The starting design is a 90-residue minibinder that lays its first helix across the strands and neighbouring loops of a bacterial WYL domain-containing protein, with its second helix touching alongside. The structures and outcomes described here are all computed, with no measurement of affinity behind them.

Target sequence: MLPNTIQLISQAIKEKRCIAVRYHDQRQIRVVEPHAVYTDERGELVMDGYQTRGHSASGRPPPFWRPFRMSKITAVSVLKETFQPRVAEGFSANRLKYRSGLVAIVQDSQPAFAYVYPAQTTEIGPHLPDGLRR

Starting design: QFNLKFNSSLSGKAKDALVYAFLQMAGELEKLKKEGGKKLTKKEAEKLYDETMKEVKELVKEDVDFDTVLRELKKQPKLKKLFKEVVEDN

Modelled complex:
């Protein structure tokens, strides 16, 4: 798992921002709306994401839900593109899988939180905005 | 684990397009580095930029200044380093 993957995806969830991910060794980038990060029953980190663009190994055209194993994410970046929680498409914060080992989940009552890129440099790293302080 | 460096301000859509192009190009170059073997010619390396931008245009599907995105992509220090490792010095 890349350094800071948990921090970057949690930030994107809080700010309701899309992410660009490379998954396994596949070349094509996926665009995903990250809705939750949690540990499964084996203690492995999973991201429930709504993939809106990009290739899938099964050939299924986006959009679709996918549980992403975070250990298999080989590149991640937070995008400027934002999203609203996909409730009509089946997202519910009340699912039992989110009650144990929850790391982050989208909040319907919060406005999108903008991630600020430096004017001349964008760093993908450990920096978190003030979102975790509340 | 990629550090993206932008030397100029870009619109939000252009920044996202640059992120797509960078991740896709870096992923391809890292794969070539790990496999070893024959290095790319300079012509093949330039073709890789062109192929990447074609795929990014399909992925973004929005009116973005792709010429500026390509110029910024070529400035990325991580890509320059990766290219030195996989492209022939001629």
């Amino acid at each position: 798992m890349l350094p800071n993957t948990i921090q970057l995806i949690s930030q994107a969830i809080k700010e309701k921002r899309c992410i660009a991910v490379r998954y396994h060794d596949q070349r094509q980038i996926r665009v995903v709306e990250p809705h939750a990060v949690y540990t499964d029953e084996r203690g492995e980190l999973v991201m429930d994401g709504y993939q809106t663009r990009g290739h899938s190994a099964s050939g299924r055209p986006p959009p679709f839900w996918r549980p992403f194993r975070m250990s298999k994410i080989t590149a991640v970046s937070v995008l400027k593109e934002t999203f609203q929680p996909r409730v009509a498409e089946g997202f519910s914060a009340n699912r039992l899988k989110y009650r144990s080992g929850l790391v982050a989940i989208v909040q319907d009552s919060q406005p999108a939180f903008a991630y600020v890129y430096p004017a001349q440099t964008t760093e993908i790293g450990p920096h978190l905005p003030d979102g975790l302080r509340r | 684990q990629f550090n993206l460096k932008f030397n100029s301000s870009l619109s939000g859509k252009a920044k996202d397009a640059l992120v797509y192009a960078f991740l896709q190009m870096a992923g391809e170059l890292e794969k070539l580095k790990k496999e070893g073997g024959k290095k790319l010619t300079k012509k093949e390396a330039e073709k890789l930029y062109d192929e990447t931008m074609k795929e990014v245009k399909e992925l973004v599907k929005e009116d973005v200044d792709f010429d500026t995105v390509l110029r910024e992509l070529k400035k990325q220090p991580k890509l320059k380093k990766l290219f030195k490792e996989v492209v022939e010095d001629n």

On the binder's first helix, D16 rests against target L79 and K80 and hydrogen bonds to the backbone of K80 and E81, despite lying near the like charge of E81. Binder V19, Y20, L23 and Q24 cover a nonpolar patch formed by target A20, I29, V31 and L79. From the second helix, E55 and L59 reach target R27 and R53, respectively.

The first mutant is Y20D. The binder's tyrosine lies against target A20, V31 and L79 and hydrogen bonds to R53. With aspartate, the modelled interface deteriorates sharply, and the binder has no reliable placement. Aspartate could in principle pair with the arginine, but losing the ring and bringing a charge to a nonpolar patch probably cost much more.

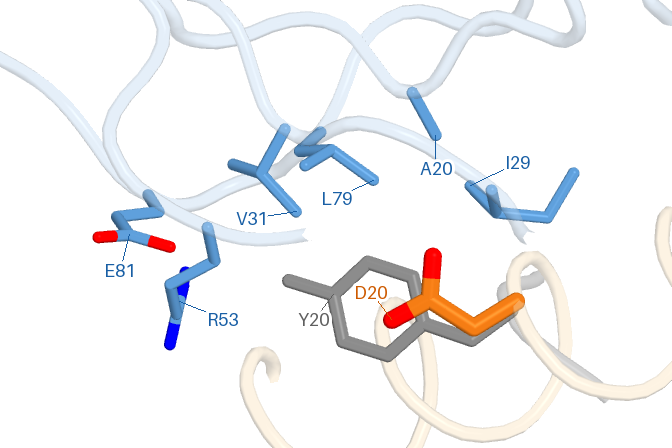
Y20D laid onto the earlier pose, with the old side chain gray, the new one orange, and target A20, I29, V31, R53, L79 and E81 blue. Each close-up shows one of several predicted models, with close polar atoms joined by dashes; only those that persist from model to model count as bonds in the text.

F6L and L23F come together. Binder F6, in a loop, only grazes target T121 and T122, while L23 sits against target A20 and I29. This mutant is expected to be a much weaker binder than the start. It finds no dependable pose; a rigid ring may fit poorly at position 23, although the two edits cannot be separated here.

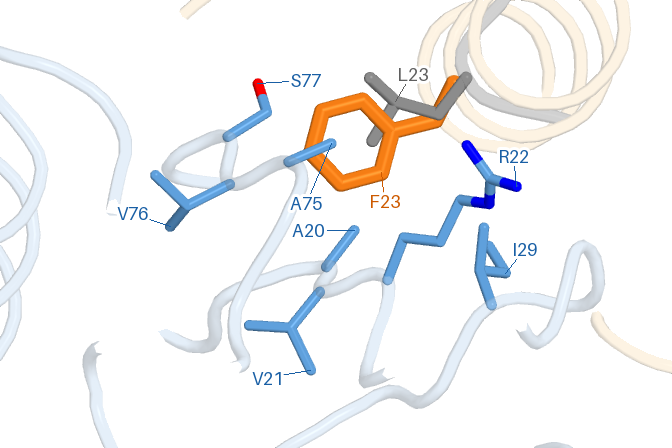
L23F beside target A20, V21, R22, I29, A75, V76 and S77.

L23A trims that same leucine away from target A20 and I29, while L48I changes a second-helix residue with no lasting target contact. The pair is predicted to be very harmful, leaving the pose uncertain. Lost nonpolar contact at position 23 is the simplest reading, though L48I could also disturb the binder's own fold.

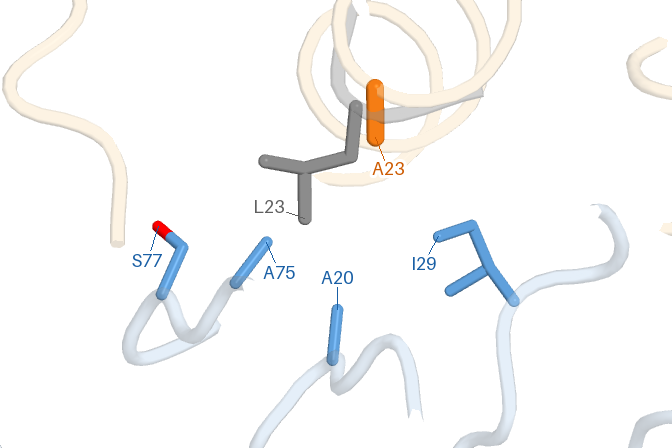
L23A laid onto the earlier pose, with target A20, I29, A75 and S77.

V19I adds one carbon to the binder valine that leans on target L79. The modelled interface deteriorates, and no convincing pose emerges. Both residues are nonpolar and branch next to the backbone, so the likely difficulty is limited room.

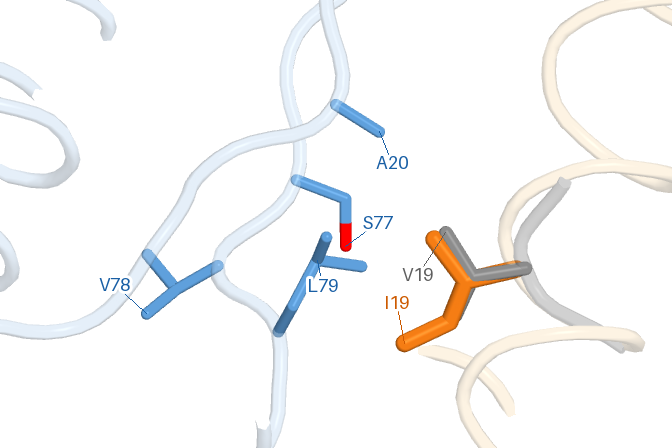
V19I near target A20, S77, V78 and L79.

On the second helix, L59H replaces the leucine lying against target R53. The result is expected to be a much weaker binder, with no trustworthy placement. Arginine has a hydrocarbon stem below its charged tip, and leucine may cover it better than a polar histidine ring can.

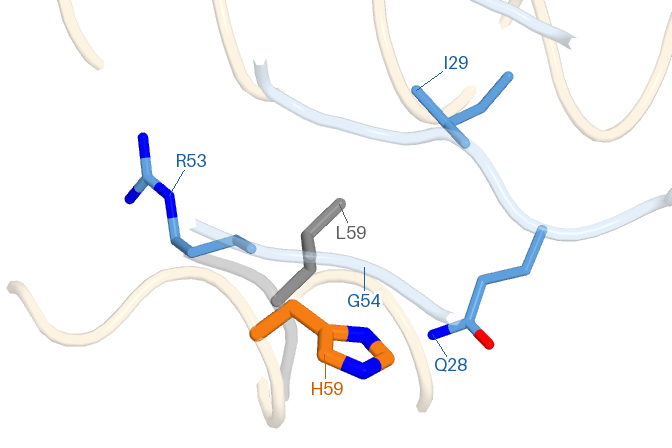
L59H laid onto the earlier pose, with target Q28, I29, R53 and G54.

L23M exchanges the branched leucine on target A20 and I29 for a longer, unbranched side chain. The modelled interface improves, and this mutant becomes the running best. The pose shifts: M23 keeps both old partners, adds target V21, A75 and V76, and makes a backbone hydrogen bond with R22. Binder Q1 also settles against target L8. Methionine's flexibility probably lets it follow the strand surface farther than leucine can.

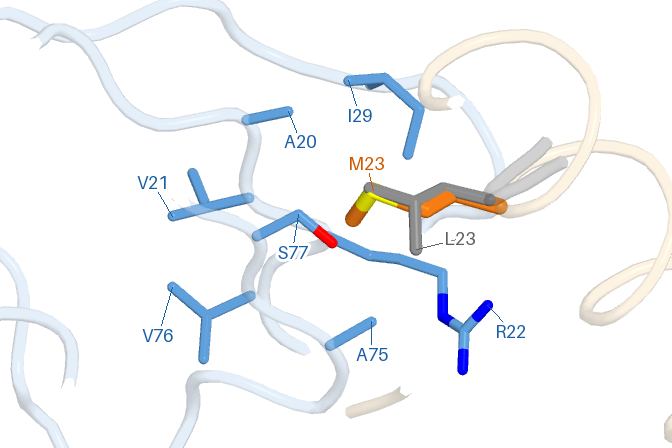
L23M among target A20, V21, R22, I29, A75, V76 and S77.

With M23 carried forward, N3T alters a binder loop residue that has no consistent target partner. The edit is predicted to be harmful. The pose moves and T3 just brushes target E123, but so faint a contact does not explain the loss.

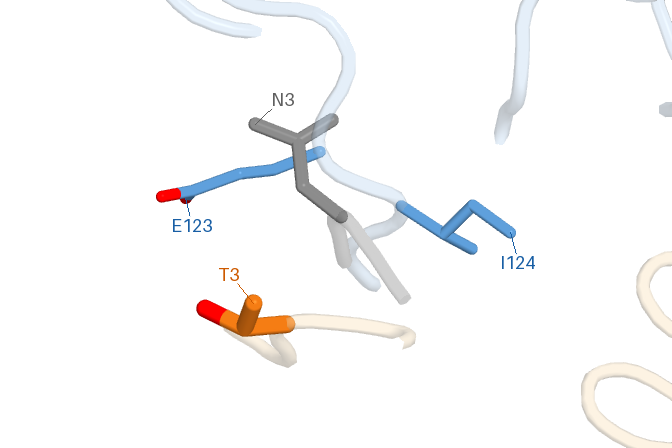
N3T with the old binder laid onto the new pose, near target E123 and I124.

M23A cuts the methionine spanning target A20, V21, I29, A75 and V76 down to a methyl group. The modelled interface deteriorates severely, and the pose becomes unreliable. This time alanine is tested alone, which supports the inference that position 23 needs a side chain long enough to cover the strands.

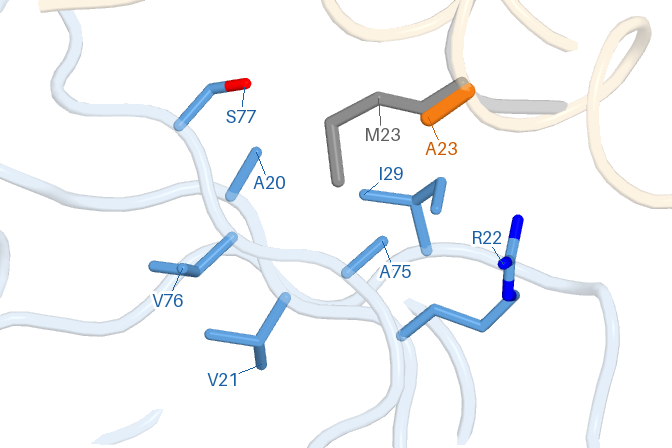
M23A laid onto the earlier pose, with target A20, V21, I29, A75 and V76.

The next mutant combines Q1M and Y20R. Binder Q1 hydrogen bonds to target N4 and touches L8; binder Y20 now covers target A20, I29, V31 and L79 while bonding to R53. Together the edits are predicted to be very harmful, with no settled pose. Arginine would bring positive charge onto a nonpolar patch beside target R53, a plausible cause, but losing the glutamine may contribute.

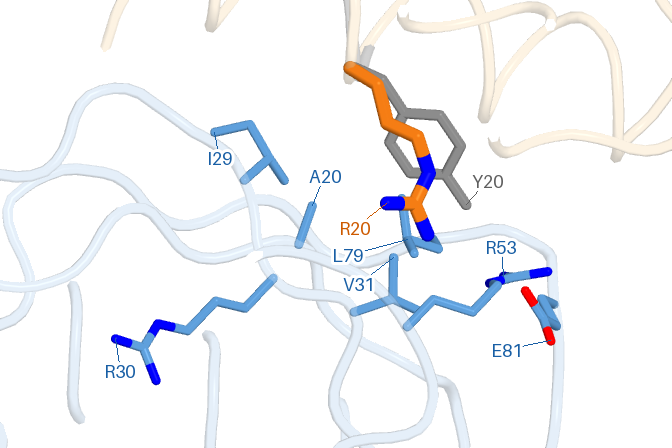
Y20R laid onto the earlier pose, with target A20, I29, V31, R53 and L79.

V19T and F22Y each introduce a hydroxyl on the first helix, where V19 touches target L79 and F22 makes no sustained target contact. This mutant is expected to be a stronger binder, and both edits join M23 in the running best. T19 still meets target L79, Y22 still lacks a steady partner, and binder Q1 gains a backbone-to-backbone hydrogen bond with target V76. Threonine is close to valine in shape, which may preserve the fit that isoleucine seems to upset. Neither edit can be credited alone.

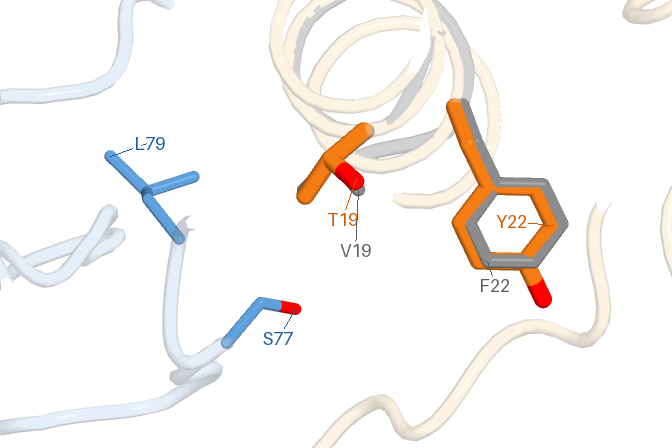
V19T and F22Y, with target S77 and L79.

M23F with E55Y puts aromatic rings in place of the methionine on the target's strands and the glutamate that forms a salt bridge with target R27. The modelled interface deteriorates greatly, and the binder cannot be placed with confidence. Either edit might be responsible, although phenylalanine at position 23 has now appeared in two unfavorable pairs.

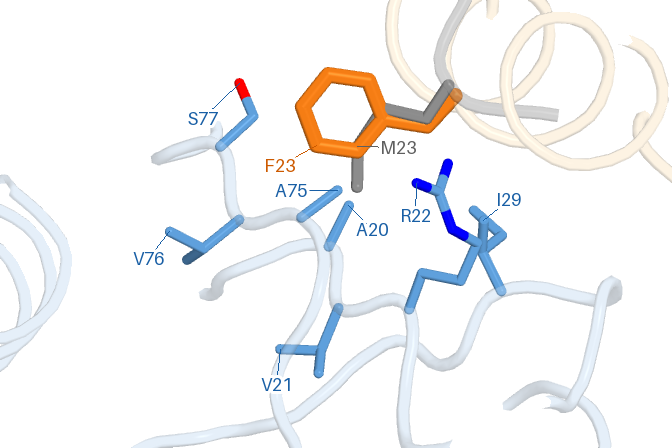
M23F beside target A20, V21, R22, I29, A75, V76 and S77.

F2Y adds a hydroxyl to the binder loop ring that rests on target A75. It is predicted to be harmless but no help, so F2 stays. Y2 meets target V76 instead, binder E30 gains a salt bridge with target R22, and binder Q1 loses its backbone bond to target V76. These exchanges may roughly cancel.

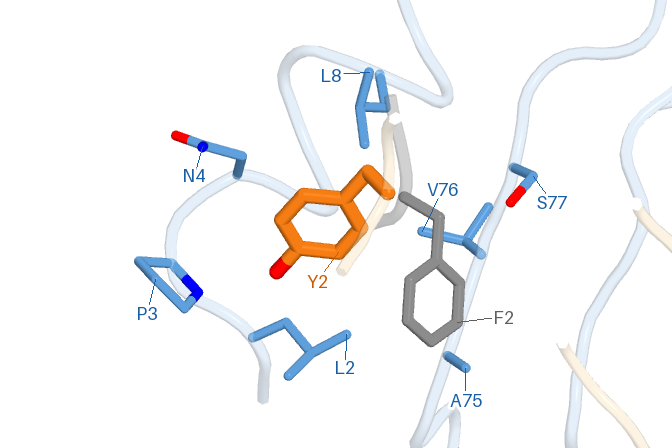
F2Y near target N4, L8, A75, V76 and S77.

K15E reverses the charge of a first-helix residue lying against target K80, and M23W swaps the strand-covering methionine for tryptophan. A much weaker binder is expected. E15 hardly reaches target K80, despite their opposite charges. W23 keeps target I29, A75 and the backbone bond with R22 and adds a hydrogen bond to S77, but gives up A20, V21 and V76. Again binder E30 pairs with target R22, and binder Q1 loses its bond to target V76. The bulky ring probably follows the surface poorly, though K15E may share the blame.

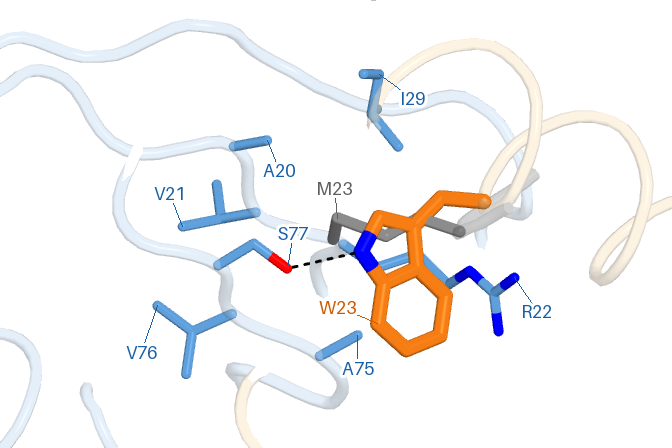
M23W among target A20, V21, R22, I29, A75, V76 and S77.

M23A returns alongside E58D, shortening both the methionine on the strands and a second-helix glutamate that only skims target Q28. The pair is predicted to be very harmful and yields no credible pose. Since M23A alone causes a large loss, this says little about E58D.

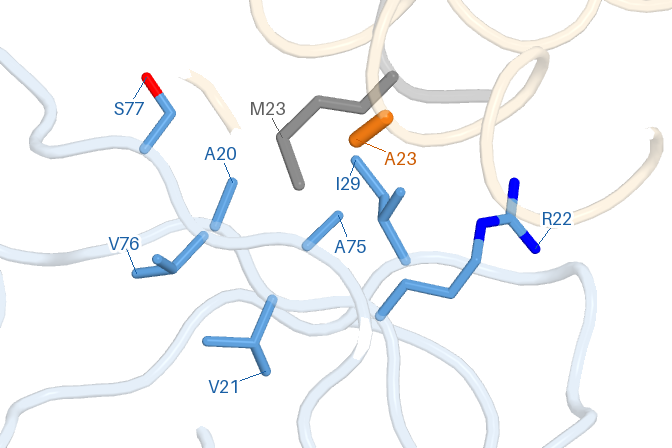
M23A beside target A20, V21, R22, I29, A75, V76 and S77.

Y20I places a smaller, branched hydrocarbon where the binder's tyrosine covers target A20, I29, V31 and L79. The modelled interface improves, and I20 joins T19, Y22 and M23 in the running best. Isoleucine keeps only target I29 as a partner, so the contacts do not explain the gain. Tyrosine had already lost its hydrogen bond to target R53, and a compact side chain may let the helix sit more comfortably without the charge that aspartate or arginine brings.

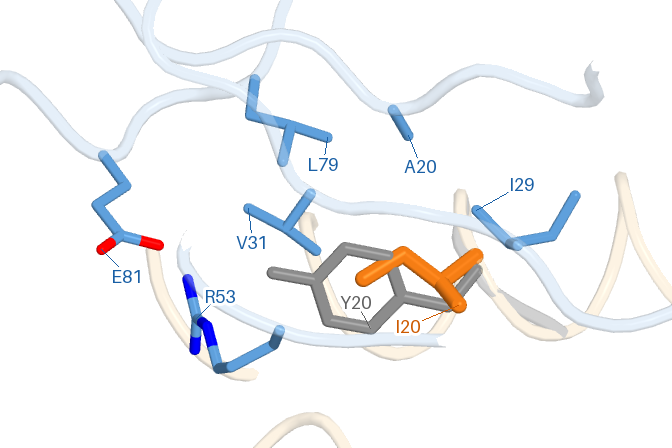
Y20I with target A20, I29, V31, R53, L79 and E81.

E55N removes the binder charge that pairs with target R27. The modelled interface holds about level, and the edit is not kept. N55 loses the salt bridge and merely grazes target Q28. That bridge may be worth little, as is common where water competes for surface charges, or a new contact between binder I20 and target L79 may compensate.

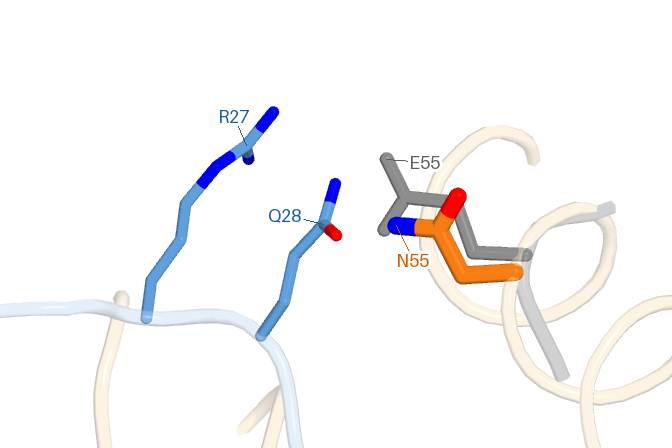
E55N near target R27 and Q28.

G37K gives a long, charged side chain to a binder loop glycine with no stable target contact. Predicted binding is essentially unchanged, and G37 remains. The lysine finds no regular partner either, presumably because this loop lies away from the interface.

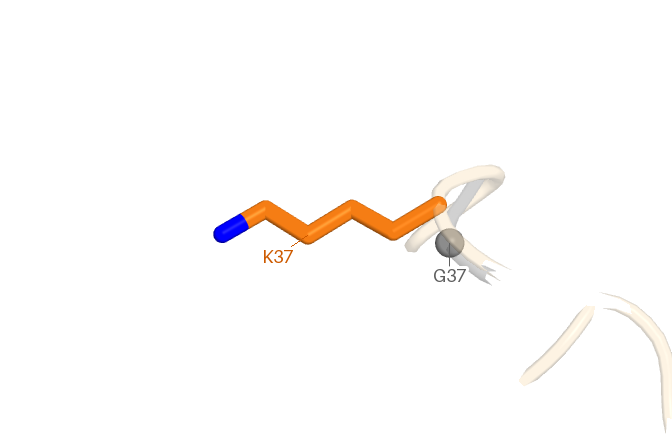
G37K with the old binder laid onto the new pose and no target residue close enough to draw.

M23F is now made alone, replacing the methionine that covers target A20, V21, I29, A75 and V76 and has a backbone bond with R22. The mutant is expected to be a far weaker binder. F23 touches all the same nonpolar residues and target S77 too, but the hydrogen bond is gone. A rigid ring may hold the backbone out of position: touching more residues need not mean fitting them better.

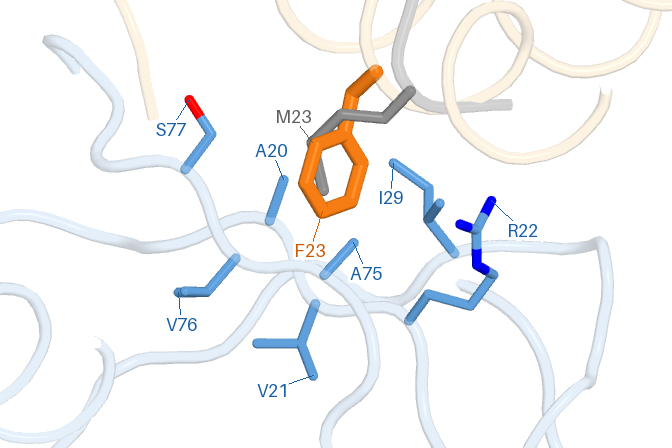
M23F among target A20, V21, R22, I29, A75, V76 and S77.

E55D keeps the charge of the glutamate paired with target R27 but shortens its reach. The edit is predicted to be harmless, without benefit, and E55 is retained. D55 loses the bridge and only brushes target Q28, which, as with asparagine, suggests that this ion pair contributes little.

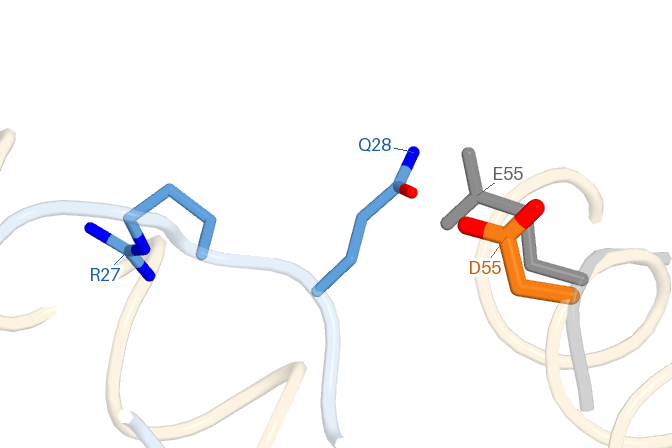
E55D near target R27 and Q28.

The best design overall carries V19T, Y20I, F22Y and L23M. It is expected to be a much stronger binder than the start, and its interface is predicted with confidence.

Final design: QFNLKFNSSLSGKAKDALTIAYMQMAGELEKLKKEGGKKLTKKEAEKLYDETMKEVKELVKEDVDFDTVLRELKKQPKLKKLFKEVVEDN

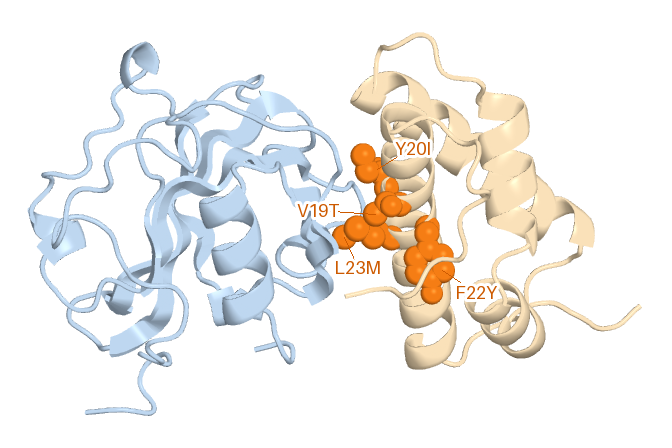
The whole final complex, with the target pale blue, the binder pale orange and the side chains that differ from the start as orange spheres.

Against this target, the predictions favor a helix whose side chains fit closely to the nonpolar strand surface. Binder position 23 is the clearest case: flexible methionine reaches target A20, V21, I29, A75 and V76 while allowing a backbone hydrogen bond with R22. Leucine does less well, alanine and phenylalanine do far worse, and so does tryptophan in the one pair tested. At binder position 20, compact, uncharged isoleucine against target I29 is preferred. Position 19 appears to suit a valine-sized residue against target L79, with threonine favored in the company of Y22.

Around this center, binder L59 lies against target R53 and makes a backbone hydrogen bond with it, and histidine is a poor substitute. Binder F2 meets target A75 and can give way to tyrosine. Binder D16 holds the target loop from L79 to E81, and binder E28 pairs with target R27, though neither is tested by an edit; the salt bridge from binder E55 seems dispensable. The predictions chiefly advise against charge at position 20, extra bulk at 19, a polar ring at 59, and either a very short side chain or an aromatic one at 23.